Nanobody substitutions against ribonuclease H

The target is a bacterial ribonuclease H: MKEVTIYTDGACSGNPGPGGWGAVLIYGDKRKELSGAEPSTTNQRMEITAAIAALRVLKEPCRVHLYSDSAYLVNAFRQGWLARWERNGWLTVKKQPVENQDLWRELLQVASRHQVEWLKVKGHSDNPENNRCDELARAAIAALRRQEIPSS

The starting binder is a nanobody, numbered sequentially along its chain: QVQLVESGGALVQPGGSLRLSCAASGFTSSIAAMRWYRQAPGKEREWVAGIIIFYGVTSYEDSVEGRFTISRDDARNTVYLQMNSLKPEDTAVYYCAAEASTRGGEFGDYWGQGTQVTVSS

All structures and binding outcomes here are computed predictions, with no measurements behind them.

Round 1. Is the binder variant with Y55→T and F107→N affinity-enhancing, affinity-reducing or neutral?

Prediction: Strongly affinity-reducing. In the starting design, Y55 in CDR2 rests against target W21, G36, E38 and T49 and hydrogen-bonds to E38, while F107 in CDR3 lies against target E106 and Q109. With both rings replaced by small polar groups, no reliable binding pose emerges. The effects of the two substitutions cannot be separated here.

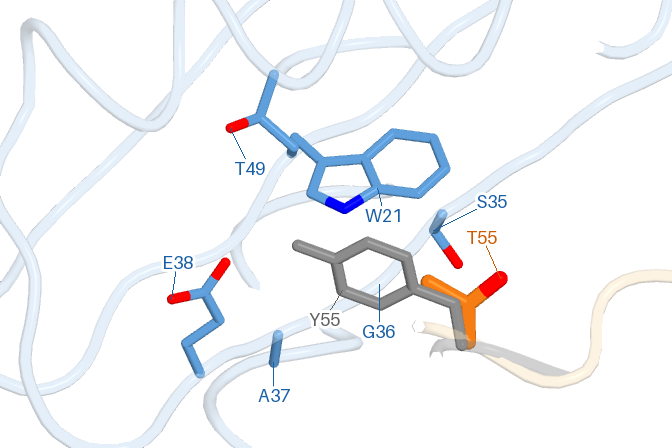
Y55→T is overlaid on the earlier pose, with the old side chain gray, the new one orange, and target residues including W21, E38 and T49 blue. Dashes in these pictures mark polar contacts in a single prediction; the text counts only contacts that most of the models share.

Round 2. Where does the F54→R variant land relative to the running best, still the starting design?

Prediction: Above it. The CDR2 phenylalanine only leans against target E38, whereas arginine forms a salt bridge with it. A positive charge probably suits this acidic strand residue better, even though binder E61 loses its salt bridge to target K59. F54→R is carried forward.

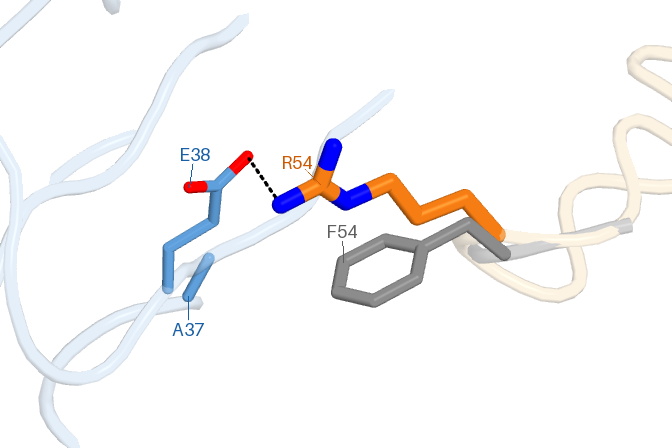
F54→R is shown beside target A37 and E38.

Round 3. What happens to binding if we go with D109→Q?

Prediction: It gets much weaker. D109 in CDR3 forms a salt bridge with target R113, and the glutamine variant cannot be placed with confidence. An amide can hydrogen-bond but is uncharged, which suggests that the negative charge matters.

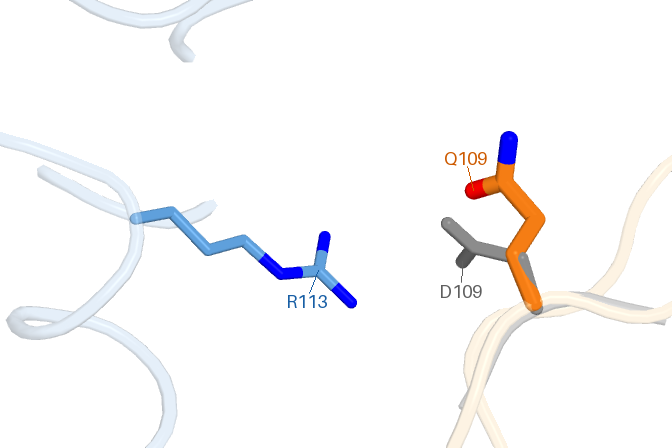
D109→Q is overlaid on the earlier pose near target R113.

Round 4. Does E99→G enhance affinity, reduce it or leave it unchanged?

Prediction: It reduces it sharply. E99 in CDR3 pairs with both R56 and R113 on the target's helices. Glycine removes the carboxylate and may also loosen the loop, and the binding pose becomes uncertain.

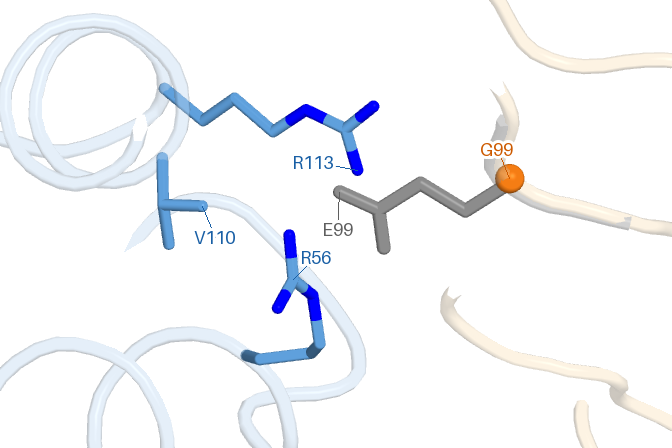
E99→G is overlaid on the earlier pose near target R56, V110 and R113.

Round 5. Where does S59→Y land relative to the running best?

Prediction: On par. The CDR2 serine only grazes target K32, while tyrosine rests on target V57. Binder R54 gains packing against target E38, and binder Y60 and D62 gain a backbone hydrogen bond and a salt bridge, respectively, to target K59. However, binder I52 loses contact with target V57. The rearrangement brings no net benefit, so S59 stays.

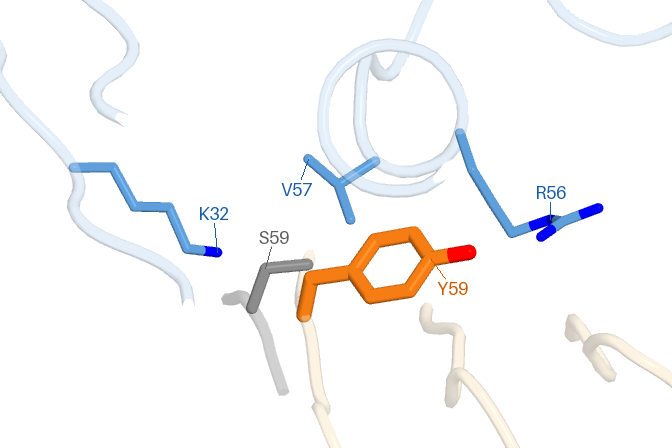
S59→Y is shown with target K32, R56 and V57.

Round 6. What happens to binding with Y55→F?

Prediction: It weakens greatly. Phenylalanine still sits against target W21, G36 and T49, but both the packing and the hydrogen bond with target E38 disappear. Since only the hydroxyl is removed, that group appears to be an important anchor.

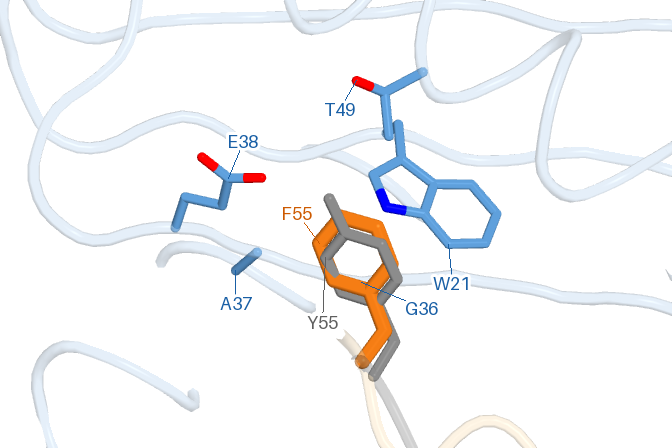
Y55→F is shown among target W21, G36, E38 and T49.

Round 7. Is the combination of I52→L and S101→A affinity-enhancing, affinity-reducing or neutral?

Prediction: Affinity-enhancing. Leucine in CDR2 meets the same target residues as isoleucine, A53, R56 and V57, and position 101 in CDR3 makes no lasting target contact in either form. Binder E61 regains its salt bridge to target K59. Leucine's different branching might fit the helix better, but neither substitution can be credited alone. Both are carried forward.

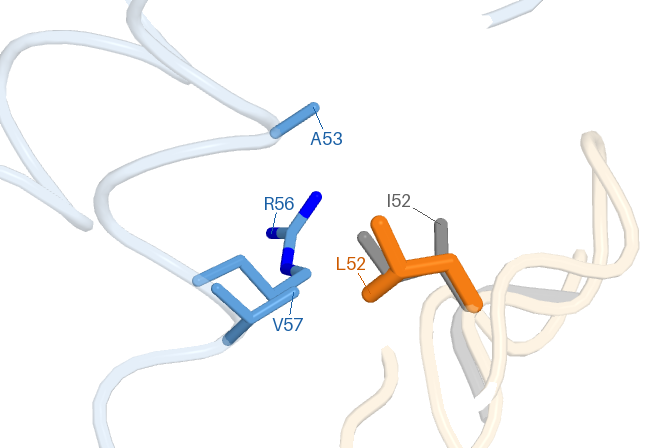
I52→L is shown against target A53, R56 and V57.

Round 8. Where does the variant with Y55→P and F107→L land relative to the running best?

Prediction: Far below it, with no dependable pose. Proline cannot reproduce the tyrosine's hydrogen bond to target E38 or its broad contact with W21, G36 and T49. Leucine replaces a residue that lies against target E106 and Q109 and makes a backbone hydrogen bond to Q109. Round 6 makes position 55 the likelier cause, though this pair does not isolate it.

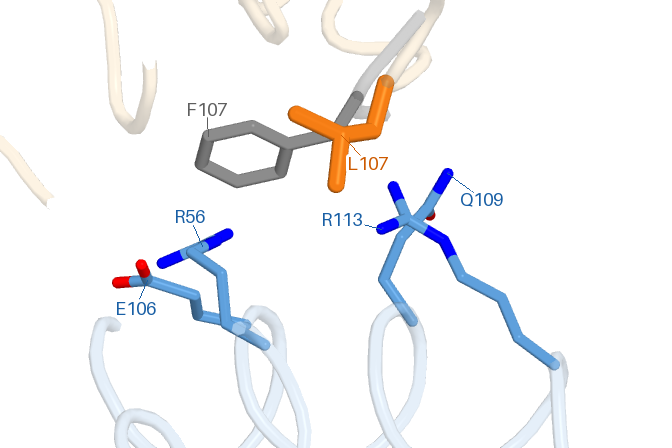
F107→L is overlaid on the earlier pose near target R56, E106, Q109 and R113.

Round 9. What happens to binding if we choose L52→R?

Prediction: It gets much weaker. Leucine nestles against target A53, R56 and V57, and the arginine variant finds no convincing placement. A long, positive side chain probably fits poorly on a partly hydrophobic patch that already holds an arginine.

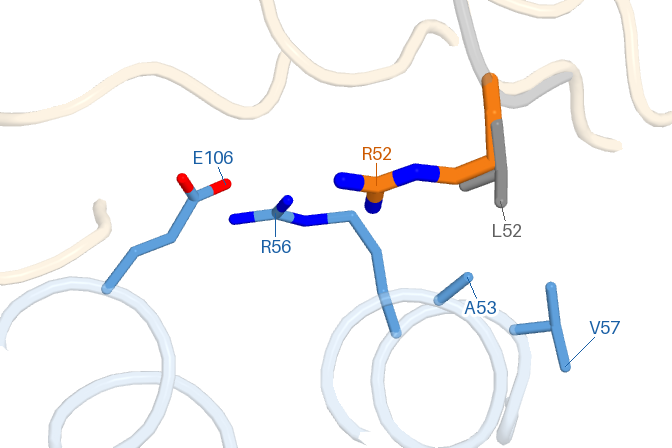
L52→R is overlaid on the earlier pose near target A53, R56, V57 and E106.

Round 10. Should Y55→K be classed as affinity-enhancing, affinity-reducing or neutral?

Prediction: Strongly affinity-reducing, and the pose is uncertain. Lysine could in principle pair with target E38, the tyrosine's hydrogen-bond partner, but it has no ring to lay against target W21, G36 and T49. Together with Y55→F, this suggests that the site needs both ring and hydroxyl.

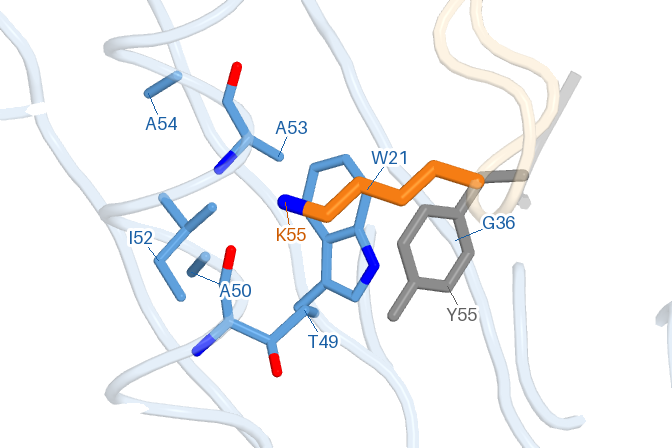
Y55→K is overlaid on the earlier pose near target residues including W21, G36 and T49.

Round 11. Where do A33→K and R35→K together land relative to the running best?

Prediction: Far below it. In CDR1, A33 touches target R56, and R35 hydrogen-bonds to that residue's backbone despite the nearby positive charges of target R56 and R113. The double lysine variant has no trustworthy pose. Added bulk and charge at 33, loss of arginine's bonding geometry at 35, or both could be responsible.

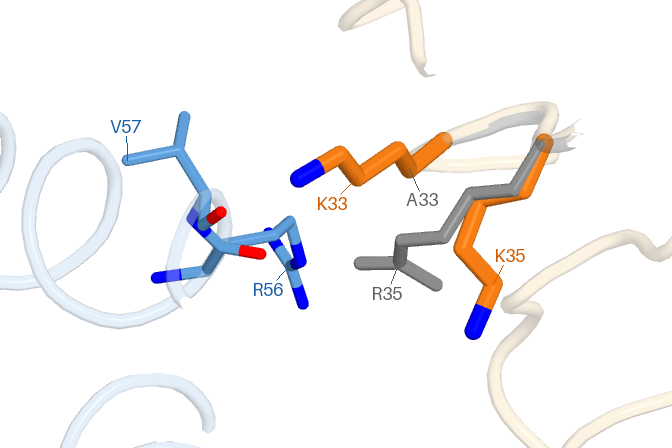
A33→K and R35→K are overlaid on the earlier pose near target R56 and V57.

Round 12. How does binding respond to A32→L?

Prediction: It gets weaker. Alanine and leucine at this CDR1 position both rest against target R56, so the contacts do not explain the drop. There may be little room for a larger side chain.

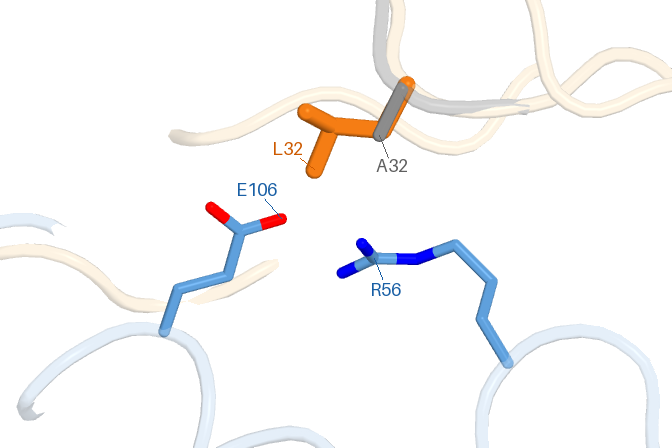
A32→L is shown with target R56 and E106.

Round 13. Is F107→E affinity-enhancing, affinity-reducing or neutral?

Prediction: Neutral. Glutamate gives up the packing against target E106 and Q109 and the backbone hydrogen bond to Q109, and makes no lasting contact instead. These interactions seem dispensable, which further implicates position 55 in rounds 1 and 8. The running best keeps F107.

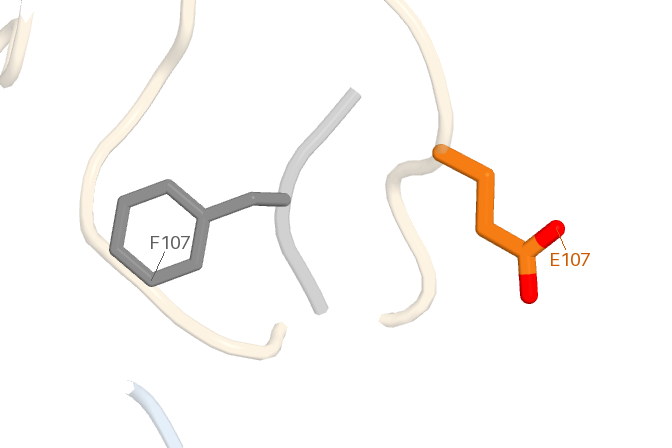
F107→E is shown with the old binder overlaid on the new pose and no target residue near enough to draw.

Round 14. Where does A32→W land relative to the running best?

Prediction: Far below it. Tryptophan keeps alanine's contact with target R56 and also reaches target E106 and Q109, while binder F107 loses its packing on the former and its backbone hydrogen bond to the latter. Since round 13 tolerates such losses, crowding is the likelier explanation: leucine at 32 does harm, and the larger tryptophan does more.

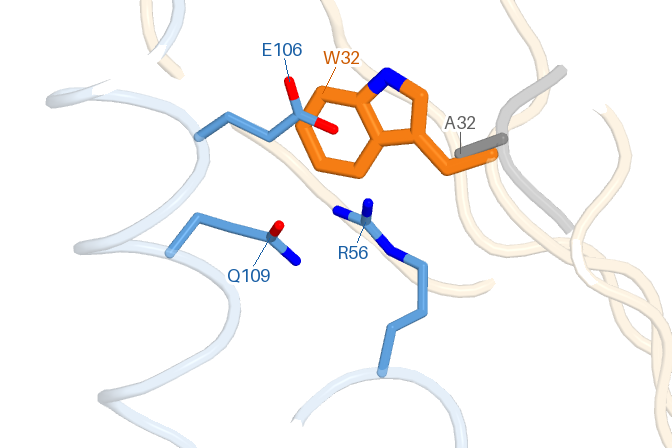
A32→W is shown with target R56, E106 and Q109.

Round 15. What happens to binding if we go with E99→D?

Prediction: It gets much weaker. Aspartate keeps the salt bridges to target R56 and R113 but no longer packs against R56. The pose shifts, and binder F107 loses its backbone hydrogen bond to target Q109. Charge alone seems insufficient, and glutamate's extra methylene probably lets it reach the arginines without moving the binder.

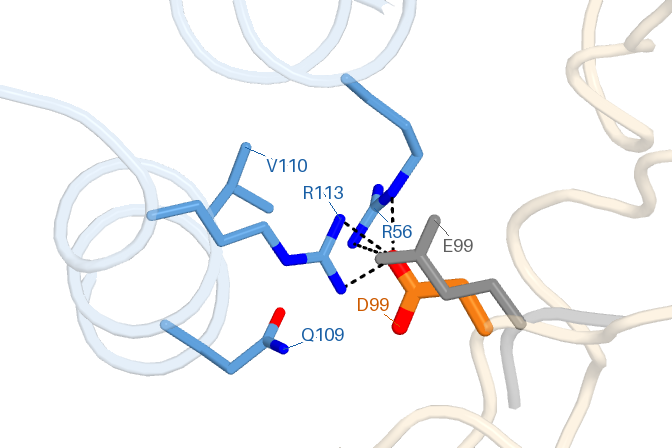
E99→D is shown with target R56, Q109, V110 and R113.

Round 16. Does the binder substitution E106→R enhance affinity, reduce it or leave it unchanged?

Prediction: It enhances it. This CDR3 residue only brushes target Q109 before and after, so direct contacts do not account for the gain. A longer-range electrostatic effect is one possibility. E106→R is carried forward.

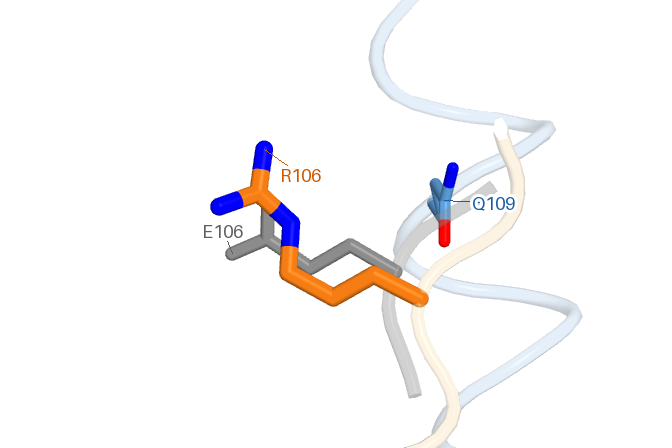
Binder E106→R is shown beside target Q109.

Round 17. Where does G108→L land relative to the running best?

Prediction: Far below it. The CDR3 glycine makes only glancing contact with target Q109, yet the leucine variant cannot be reliably positioned. The loop may need glycine's small size or backbone freedom.

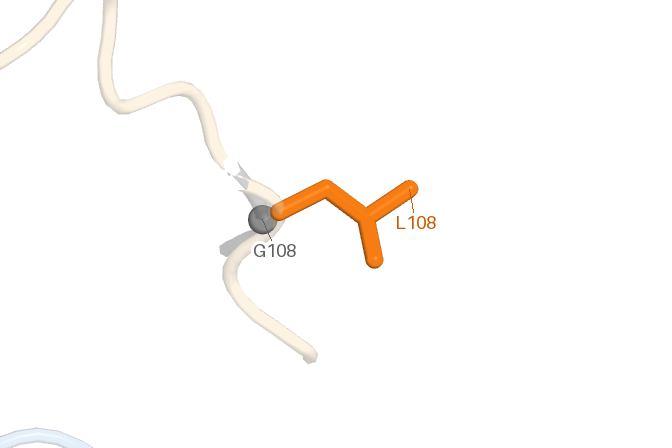
G108→L is overlaid on the earlier pose, with no target residue near enough to draw.

The overall best carries I52→L, F54→R, S101→A and E106→R. It has a confidently modelled interface and is predicted to bind far better than the starting design.

Its sequence is: QVQLVESGGALVQPGGSLRLSCAASGFTSSIAAMRWYRQAPGKEREWVAGILIRYGVTSYEDSVEGRFTISRDDARNTVYLQMNSLKPEDTAVYYCAAEAATRGGRFGDYWGQGTQVTVSS

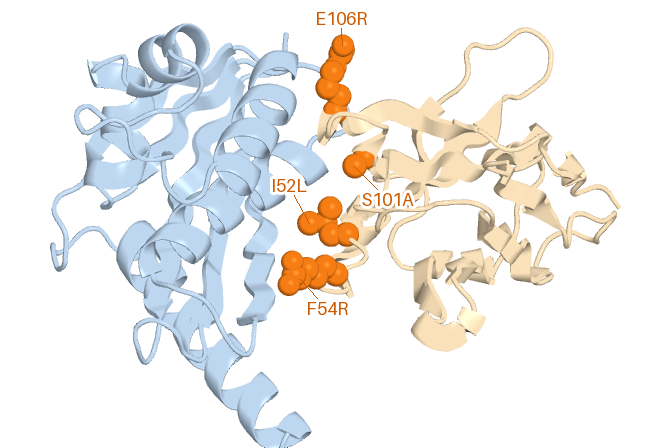
The final complex shows the target in pale blue, the binder in pale orange, and side chains that differ from the start as orange spheres.

Against this target's strands, the predictions favor a tyrosine at binder position 55, with its ring against target W21, G36 and T49 and its hydroxyl bonded to E38. They also favor an arginine at 54 to pair with that same glutamate.

Against the helices, they favor an aliphatic residue at binder position 52, with leucine doing best in a design that also has alanine at 101. Glutamate at 99 supplies both the charge and the reach for target R56 and R113. Binder D109 is worth keeping, although its salt bridge is not among the final model's contacts. On the binder's periphery, arginine is preferred to glutamate at 106, while 59 tolerates tyrosine and 107 tolerates glutamate.

In the binder, the predictions disfavor replacing Y55, shortening E99, neutralizing D109, putting arginine at 52, pairing lysines at 33 and 35, and adding bulk at 32 or 108. Extra contacts alone do not ensure better predicted binding.